# A nanobody against a Lachnospiraceae ubiquitin-like domain

The target is a ubiquitin-like domain-containing protein from Lachnospiraceae, and the sequence used here may be just one domain of it. Every structure and every effect on binding described here is a computed prediction, with no measurement behind it.

Target sequence: MENIIVTVTDEAGHFSYDIEVSTKLEMNKLLNDIVEALNGYNPELFLNALRYEVVCIRTNRIIGSGDTLEDAGIWNGDILVLKRKESTYE

Starting nanobody: EVQLQASGGGLVQAGGSLRLSCAASRSNISDFIMGWYRQAPGKQRELVASILDDDATMYPDSVKGRFAISRDNAENTVYLQMNSLKPEDTAVYYCNTIDRLKRHFWGQGTQVTVSS

Modelled complex:
């Protein structure tokens, strides 16, 4: 099965979108595309893909930016949460 | 620069359907991110459908299962099929494209009015 539907949301609950996408798409490409589409709707809530990592709720694991959804074992119906990365300067 | 022409809006009763078209000229849009947005009076513009450059599609919960975006590369046109329309779908609908240089281009809006 080439395509699955996943839900993408942020930690704060500002947005929730259903995305139909190929399981062969790399996570960094998907994240960049989602951010670009969302930034077109509200530029004052500018999202920067470089500041986020993606966590699958079911597995409780970060999806590597170079991994496909297939590599990460993501299933149809999974919820992917955009979490802000921690600062490297503490 | 790409130019976008949105059409297909109108008045429809609740439960009805409409199909919006967004015809592009001056650039091929086959590898662009395309989107449909709407803005109701007094509200912020919101994304209601997007088709990404790899043909992934995204929809908010408010239109889930009712709206479908598609792209026809031969006609250089993007469509929004809107089914099971509700009065809260009343808005001006705009199409948008994001080119390879991340520049955003907007069409003029088309009014959709859903009566109860």
């Amino acid at each position: 099965m080439e395509n699955i539907i996943v839900t993408v949301t942020d930690e704060a609950g500002h947005f929730s979108y259903d995305i139909e996408v190929s399981t062969k798409l790399e996570m960094n490409k998907l994240l960049n595309d989602i951010v670009e589409a969302l930034n077109g709707y509200n530029p004052e809530l500018f999202l920067n893909a470089l500041r986020y990592e993606v966590v699958c709720i079911r597995t409780n694991r970060i999806i590597g930016s170079g991994d496909t959804l297939e590599d990460a074992g993501i299933w149809n119906g999974d919820i992917l949460v955009l979490k802000r990365k921690e600062s490297t300067y503490e | 620069e790409v130019q976008l022409q949105a059409s297909g809006g109108g008045l429809v009763q609740a439960g009805g359907s409409l199909r919006l078209s967004c015809a592009a000229s001056r650039s091929n849009i086959s590898d662009f991110i395309m989107g449909w947005y709407r803005q109701a009076p007094g509200k912020q513009r919101e994304l209601v459908a997007s088709i990404l450059d790899d043909d992934a599609t995204m929809y908010p919960d408010s239109v889930k299962g009712r709206f479908a975006i598609s792209r026809d590369n031969a006609e250089n046109t993007v469509y929004l099929q809107m089914n099971s329309l509700k009065p809260e779908d009343t808005a001006v609908y705009y199409c948008n494209t994001i080119d390879r240089l991340k520049r955003h281009f907007w069409g003029q809006g088309t009014q959709v009015t859903v009566s109860s």

Residues are numbered sequentially along each chain, without an antibody numbering scheme.

The site spans a target strand, S16 to V21, and a helical stretch from about L30 to G40, with L25 and Y41 in nearby loops. Hydrophobic residues such as I19, V21, I34 and L38 lie among the acidic D18, E20, D33 and E36. In the starting model, the nanobody's CDR2 runs along the strand and reaches across to the helix, where CDR1, CDR3 and part of the framework also make contact. Each design is compared with the working design, the best one up to that point, which is initially the starting nanobody.

## The loops facing the helix

The design combining I33V in CDR1 with D53F in CDR2 ranks about the same as the start, and neither edit is kept. Binder I33 packs against target D33, a contact the shorter valine does not hold. Binder D53 forms a salt bridge with target K29 but also sits near the like charge of target D33. Phenylalanine gives up both interactions and packs on that aspartate. A loss at one position may offset a gain at the other, though the pair cannot show this.

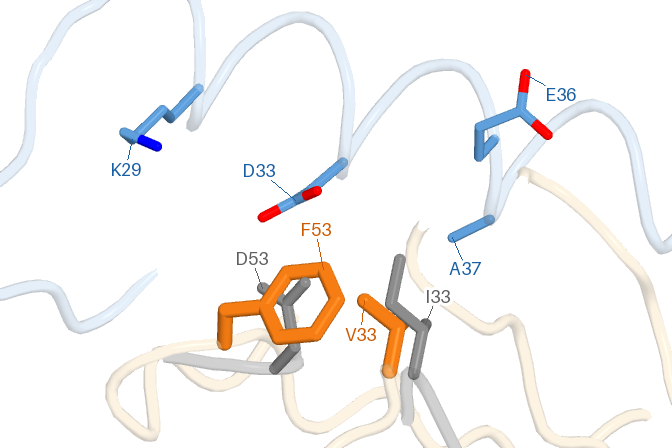
I33V and D53F near target K29, D33, E36 and A37, with old side chains in gray, new ones in orange and target residues in blue. The close-ups each come from a single predicted structure, whose polar contacts are dashed; only those that persist from model to model count as bonds in the text.

With L52Q in CDR2 and H104Q in CDR3, the design ranks far worse. Binder L52 normally rests on target D33, and binder H104 on target G40. The variant cannot be placed on the target with confidence, so its contacts are unknown. Glutamine may be too polar and flexible to replace that packing, but either edit could be responsible.

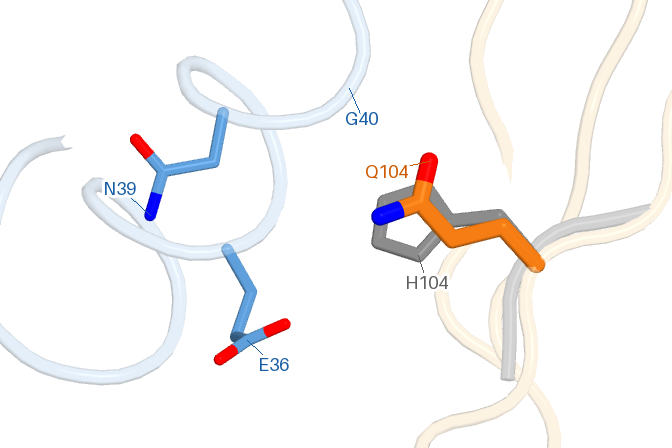
H104Q beside target E36, N39 and G40, with the variant laid onto the earlier design's pose.

## CDR2 and neighbouring CDR1

A56F in CDR2 ranks far worse than the working design. The binder alanine's methyl group packs against target V21, and with phenylalanine there is no reliable model of the complex. V21 is a hydrophobic partner, but there is probably too little room beside it for a ring.

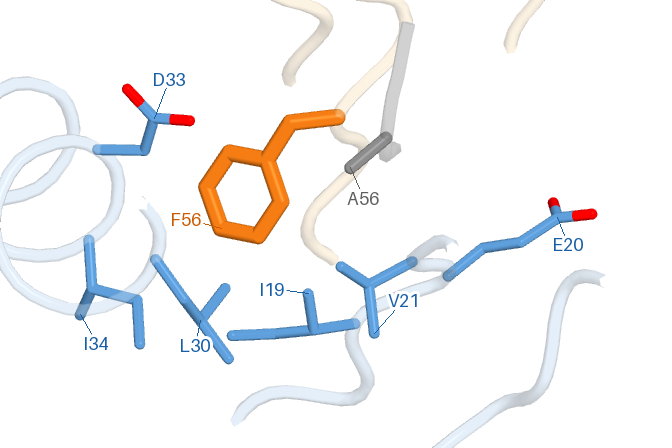
A56F among target I19, E20, V21, L30, D33 and I34.

Further along CDR2, Y59D ranks worse. Binder Y59 makes a backbone-to-backbone hydrogen bond with target D18, while the variant's binding pose is uncertain. Aspartate could in principle make the same backbone bond, so the likelier problem is its side chain, which trades an aromatic surface for a negative charge next to an acidic strand.

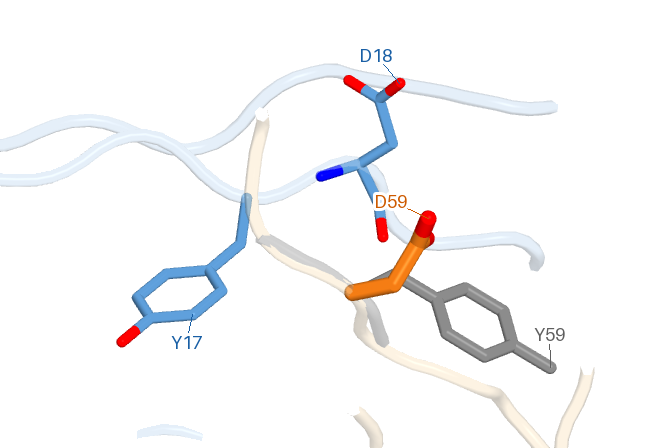
Y59D next to target Y17 and D18.

The CDR1 edit I33T also ranks worse. Binder I33 packs on target D33, and with threonine the model no longer settles on a trustworthy arrangement. Threonine keeps the branched shape but is shorter and more polar, which suggests that the isoleucine's nonpolar reach is useful here.

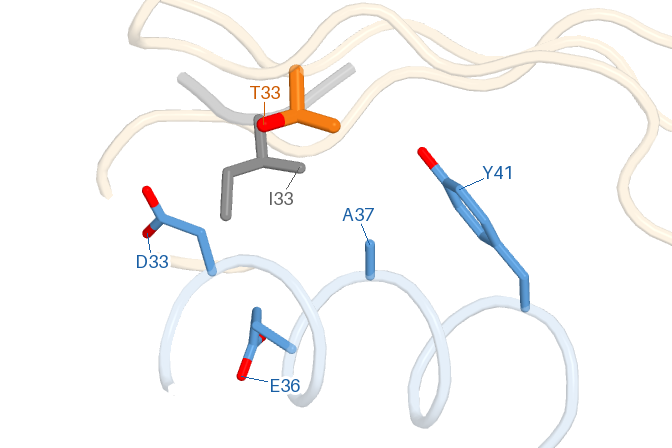
I33T facing target D33, E36, A37 and Y41.

D53I ranks better and becomes the working design. The binder loses its salt bridge to target K29, and the isoleucine makes no steady target contact in exchange. The benefit therefore seems to come from removing a negative charge beside target D33, a repulsion that may cost more than the salt bridge returns. D53F removes that charge too, but its pairing with I33V may mask the effect.

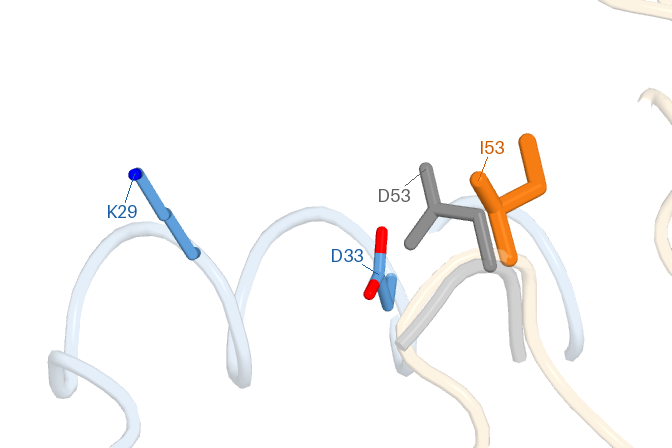
D53I near target K29 and D33.

On this new background, A56Y ranks far worse. In place of the binder alanine's contact with target V21, there is no dependable pose to inspect. Tyrosine is about as bulky as phenylalanine, and its hydroxyl offers no apparent rescue.

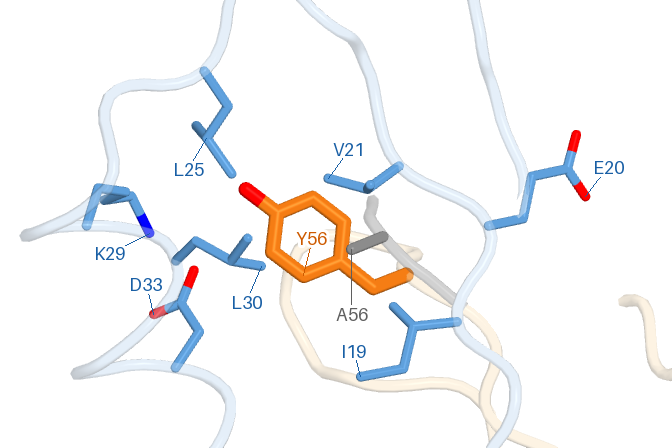
A56Y surrounded by target I19, E20, V21, L25, K29, L30 and D33.

A56W likewise ranks far worse, so the binder keeps its alanine against target V21. The position of the tryptophan variant on the target is again unresolved. The aromatic residues differ in polarity yet fare alike, which points to size as the shared problem.

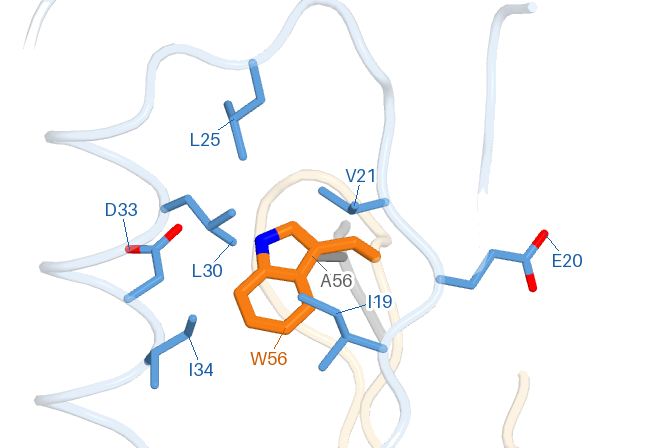
A56W with target I19, E20, V21, L25, L30, D33 and I34.

## The strand edge

The design with Y59W ranks better, and the edit is carried forward alongside D53I. Binder W59 keeps the tyrosine's backbone hydrogen bond to target D18 and adds packing against target I5, D18 and E20. The broad indole ring appears to suit this surface, where it can cover an isoleucine and the carbon portions of acidic side chains without bringing a charge.

Other contacts shift as well. Binder I33 packs on target D33 again, and binder Y37 regains its hydrogen bond to the backbone of target A37 and packs on G40. Binder K64 stops packing on target D18.

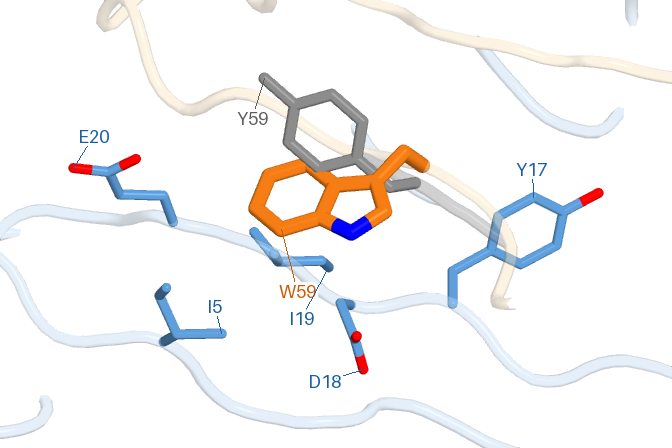
Y59W against target I5, Y17, D18, I19 and E20.

Pairing I33T with the CDR2 edit T57D gives a design that ranks far worse. In the working design, binder I33 touches target D33 and binder T57 pairs backbone to backbone with target E20. The variant's placement is too uncertain to tell whether either contact survives. I33T is already unfavourable alone on the starting background, and an aspartate near E20 may add repulsion, but the share due to T57D is not isolated.

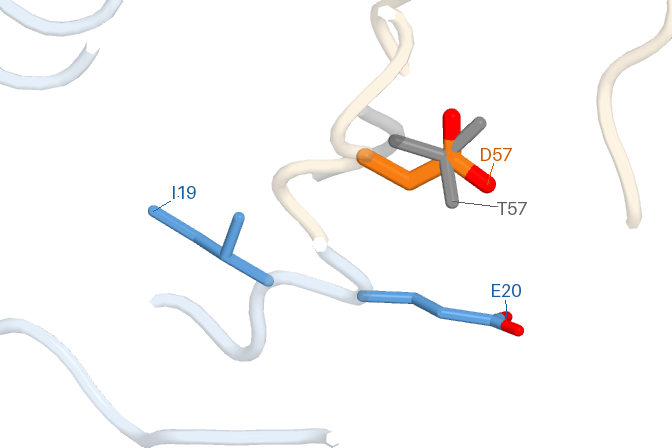
T57D beside target I19 and E20, with the variant laid onto the earlier design's pose.

## CDR2 between helix and strand

S50L ranks worse than the working design. Binder S50 only grazes target A37, whereas leucine packs against it. Binder W59 also gains contact with target I19, but binder M58 loses its packing on target L38. One reading is that filling the space by A37 disturbs a more valuable hydrophobic contact nearby.

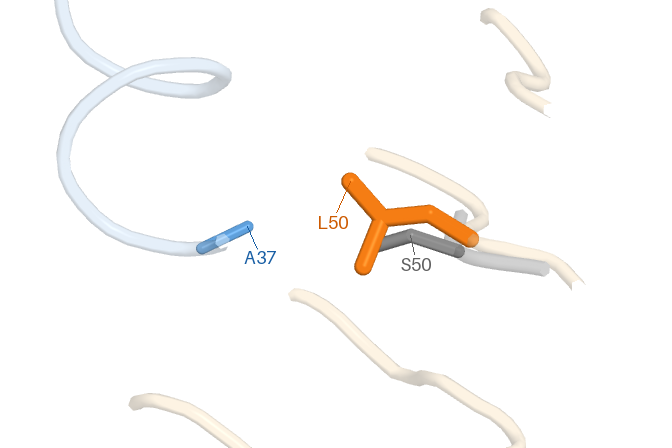
S50L opposite target A37.

For L52R, the design ranks far worse. Binder L52 simply packs on target D33. Arginine keeps that contact, adds a salt bridge to the same residue, packs on target L25 and hydrogen-bonds to the backbone of target K29. Meanwhile binder D54 moves away from target L25 and D33, and M58 loses target L38.

The new contacts look attractive and do not explain the size of the drop. Burying a long, charged side chain may be costly and may unsettle the loop. A preference for compact, nonpolar leucine would also fit the design containing L52Q.

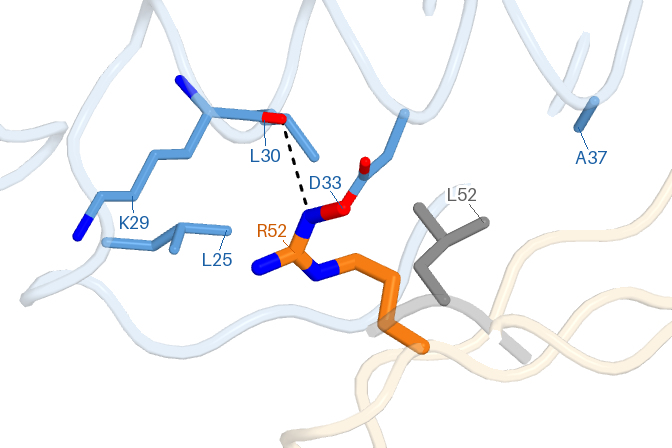
L52R among target L25, K29, L30, D33 and A37.

Together, I53H and D54E rank better, and both enter the working design. Binder I53 hardly reaches target D33, while histidine packs against it and hydrogen-bonds to it, including through the backbone. At binder position 54, glutamate preserves the packing on target L25 without the aspartate's close approach to the like charge of D33. A salt bridge between binder K102 and target E36 is lost.

Both edits plausibly improve the surroundings of target D33, one by supplying a hydrogen-bond partner and the other by moving a charge away. Neither is tested alone, so the gain belongs to the pair.

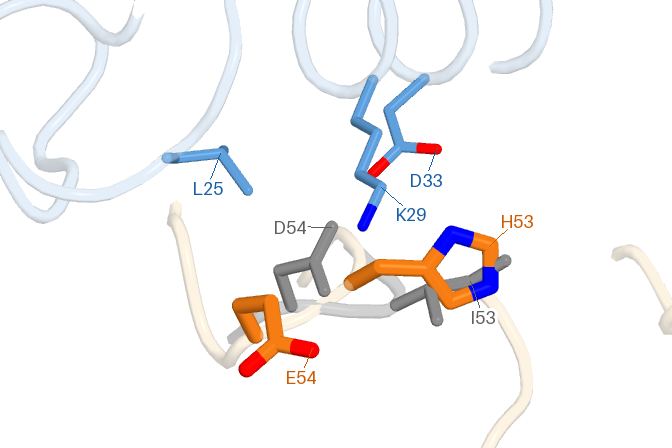
I53H and D54E near target L25, K29 and D33.

A56L ranks far worse. Leucine keeps the binder alanine's contact with target V21 and extends to L25, and binder H104 gains packing on target G40. However, binder E54 loses target L25, and M58 loses target L38. As with the aromatic residues, the extra bulk seems hard to accommodate without displacing its neighbours.

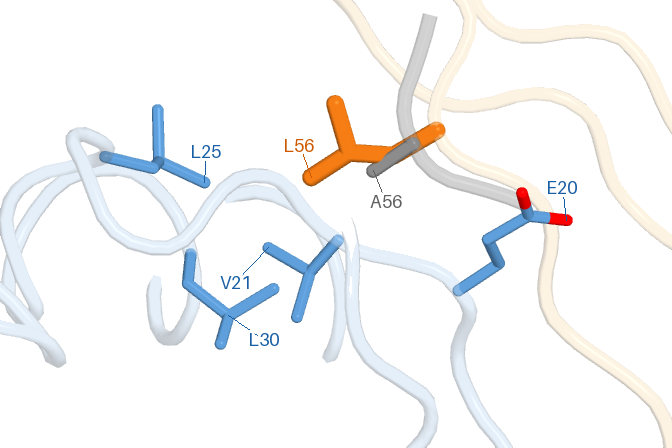
A56L beside target E20, V21, L25 and L30.

## The backbone pairing and CDR3

T57I ranks about the same and is not adopted. Binder I57 makes the same backbone hydrogen bond to target E20 as threonine, while binder Y37 loses its packing on target G40. The threonine hydroxyl appears dispensable, as expected for a contact made through the main chain.

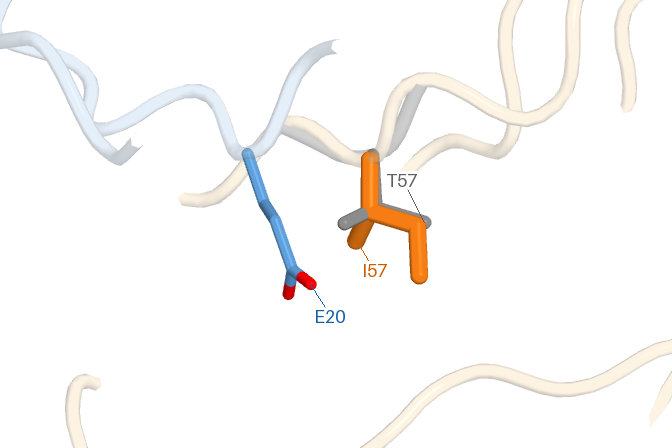
T57I alongside target E20.

In CDR3, K102G leaves the ranking essentially unchanged, and the lysine stays. Binder K102 packs on target E36, which glycine scarcely touches, and binder Y37 again loses contact with target G40. Removing the whole side chain has so little effect that it probably contributes little in this design.

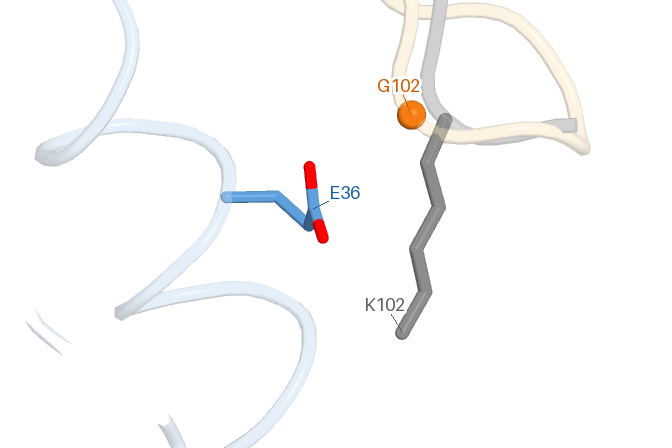
K102G near target E36.

## The whole interface

The best design overall carries D53H, D54E and Y59W. It ranks far better than the start, and its interface is predicted with confidence.

Final nanobody: EVQLQASGGGLVQAGGSLRLSCAASRSNISDFIMGWYRQAPGKQRELVASILHEDATMWPDSVKGRFAISRDNAENTVYLQMNSLKPEDTAVYYCNTIDRLKRHFWGQGTQVTVSS

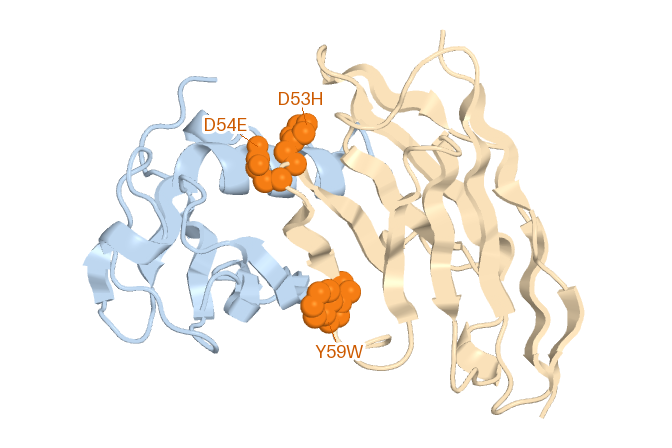
The final complex, with the target in pale blue, the binder in pale orange and the side chains that differ from the start as orange spheres.

The predictions favor a binder whose CDR2 pairs with the target strand, through backbone hydrogen bonds from position 57 to E20 and from 59 to D18. Position 57 accepts threonine or isoleucine, while 59 does best with tryptophan spread over target I5, D18 and E20. Between them, binder M58 packs on target Y17, I19, I34 and L38. M58 is never edited, but its contact with L38 disappears in several designs that rank lower, so it seems worth protecting.

Around target D33, the predictions favor nonpolar packing from binder I33 and L52 and an uncharged residue at 53, with H53 and E54 the best combination tried. Binder position 56 should stay small against target V21, and serine is preferred to leucine at 50. The lysine at 102 appears optional.

The features to avoid are aspartate at binder positions 53 and 59, threonine at 33, arginine at 52 and bulk at 56. On this surface, an added contact is predicted to help only when the rest of CDR2 can keep its fit.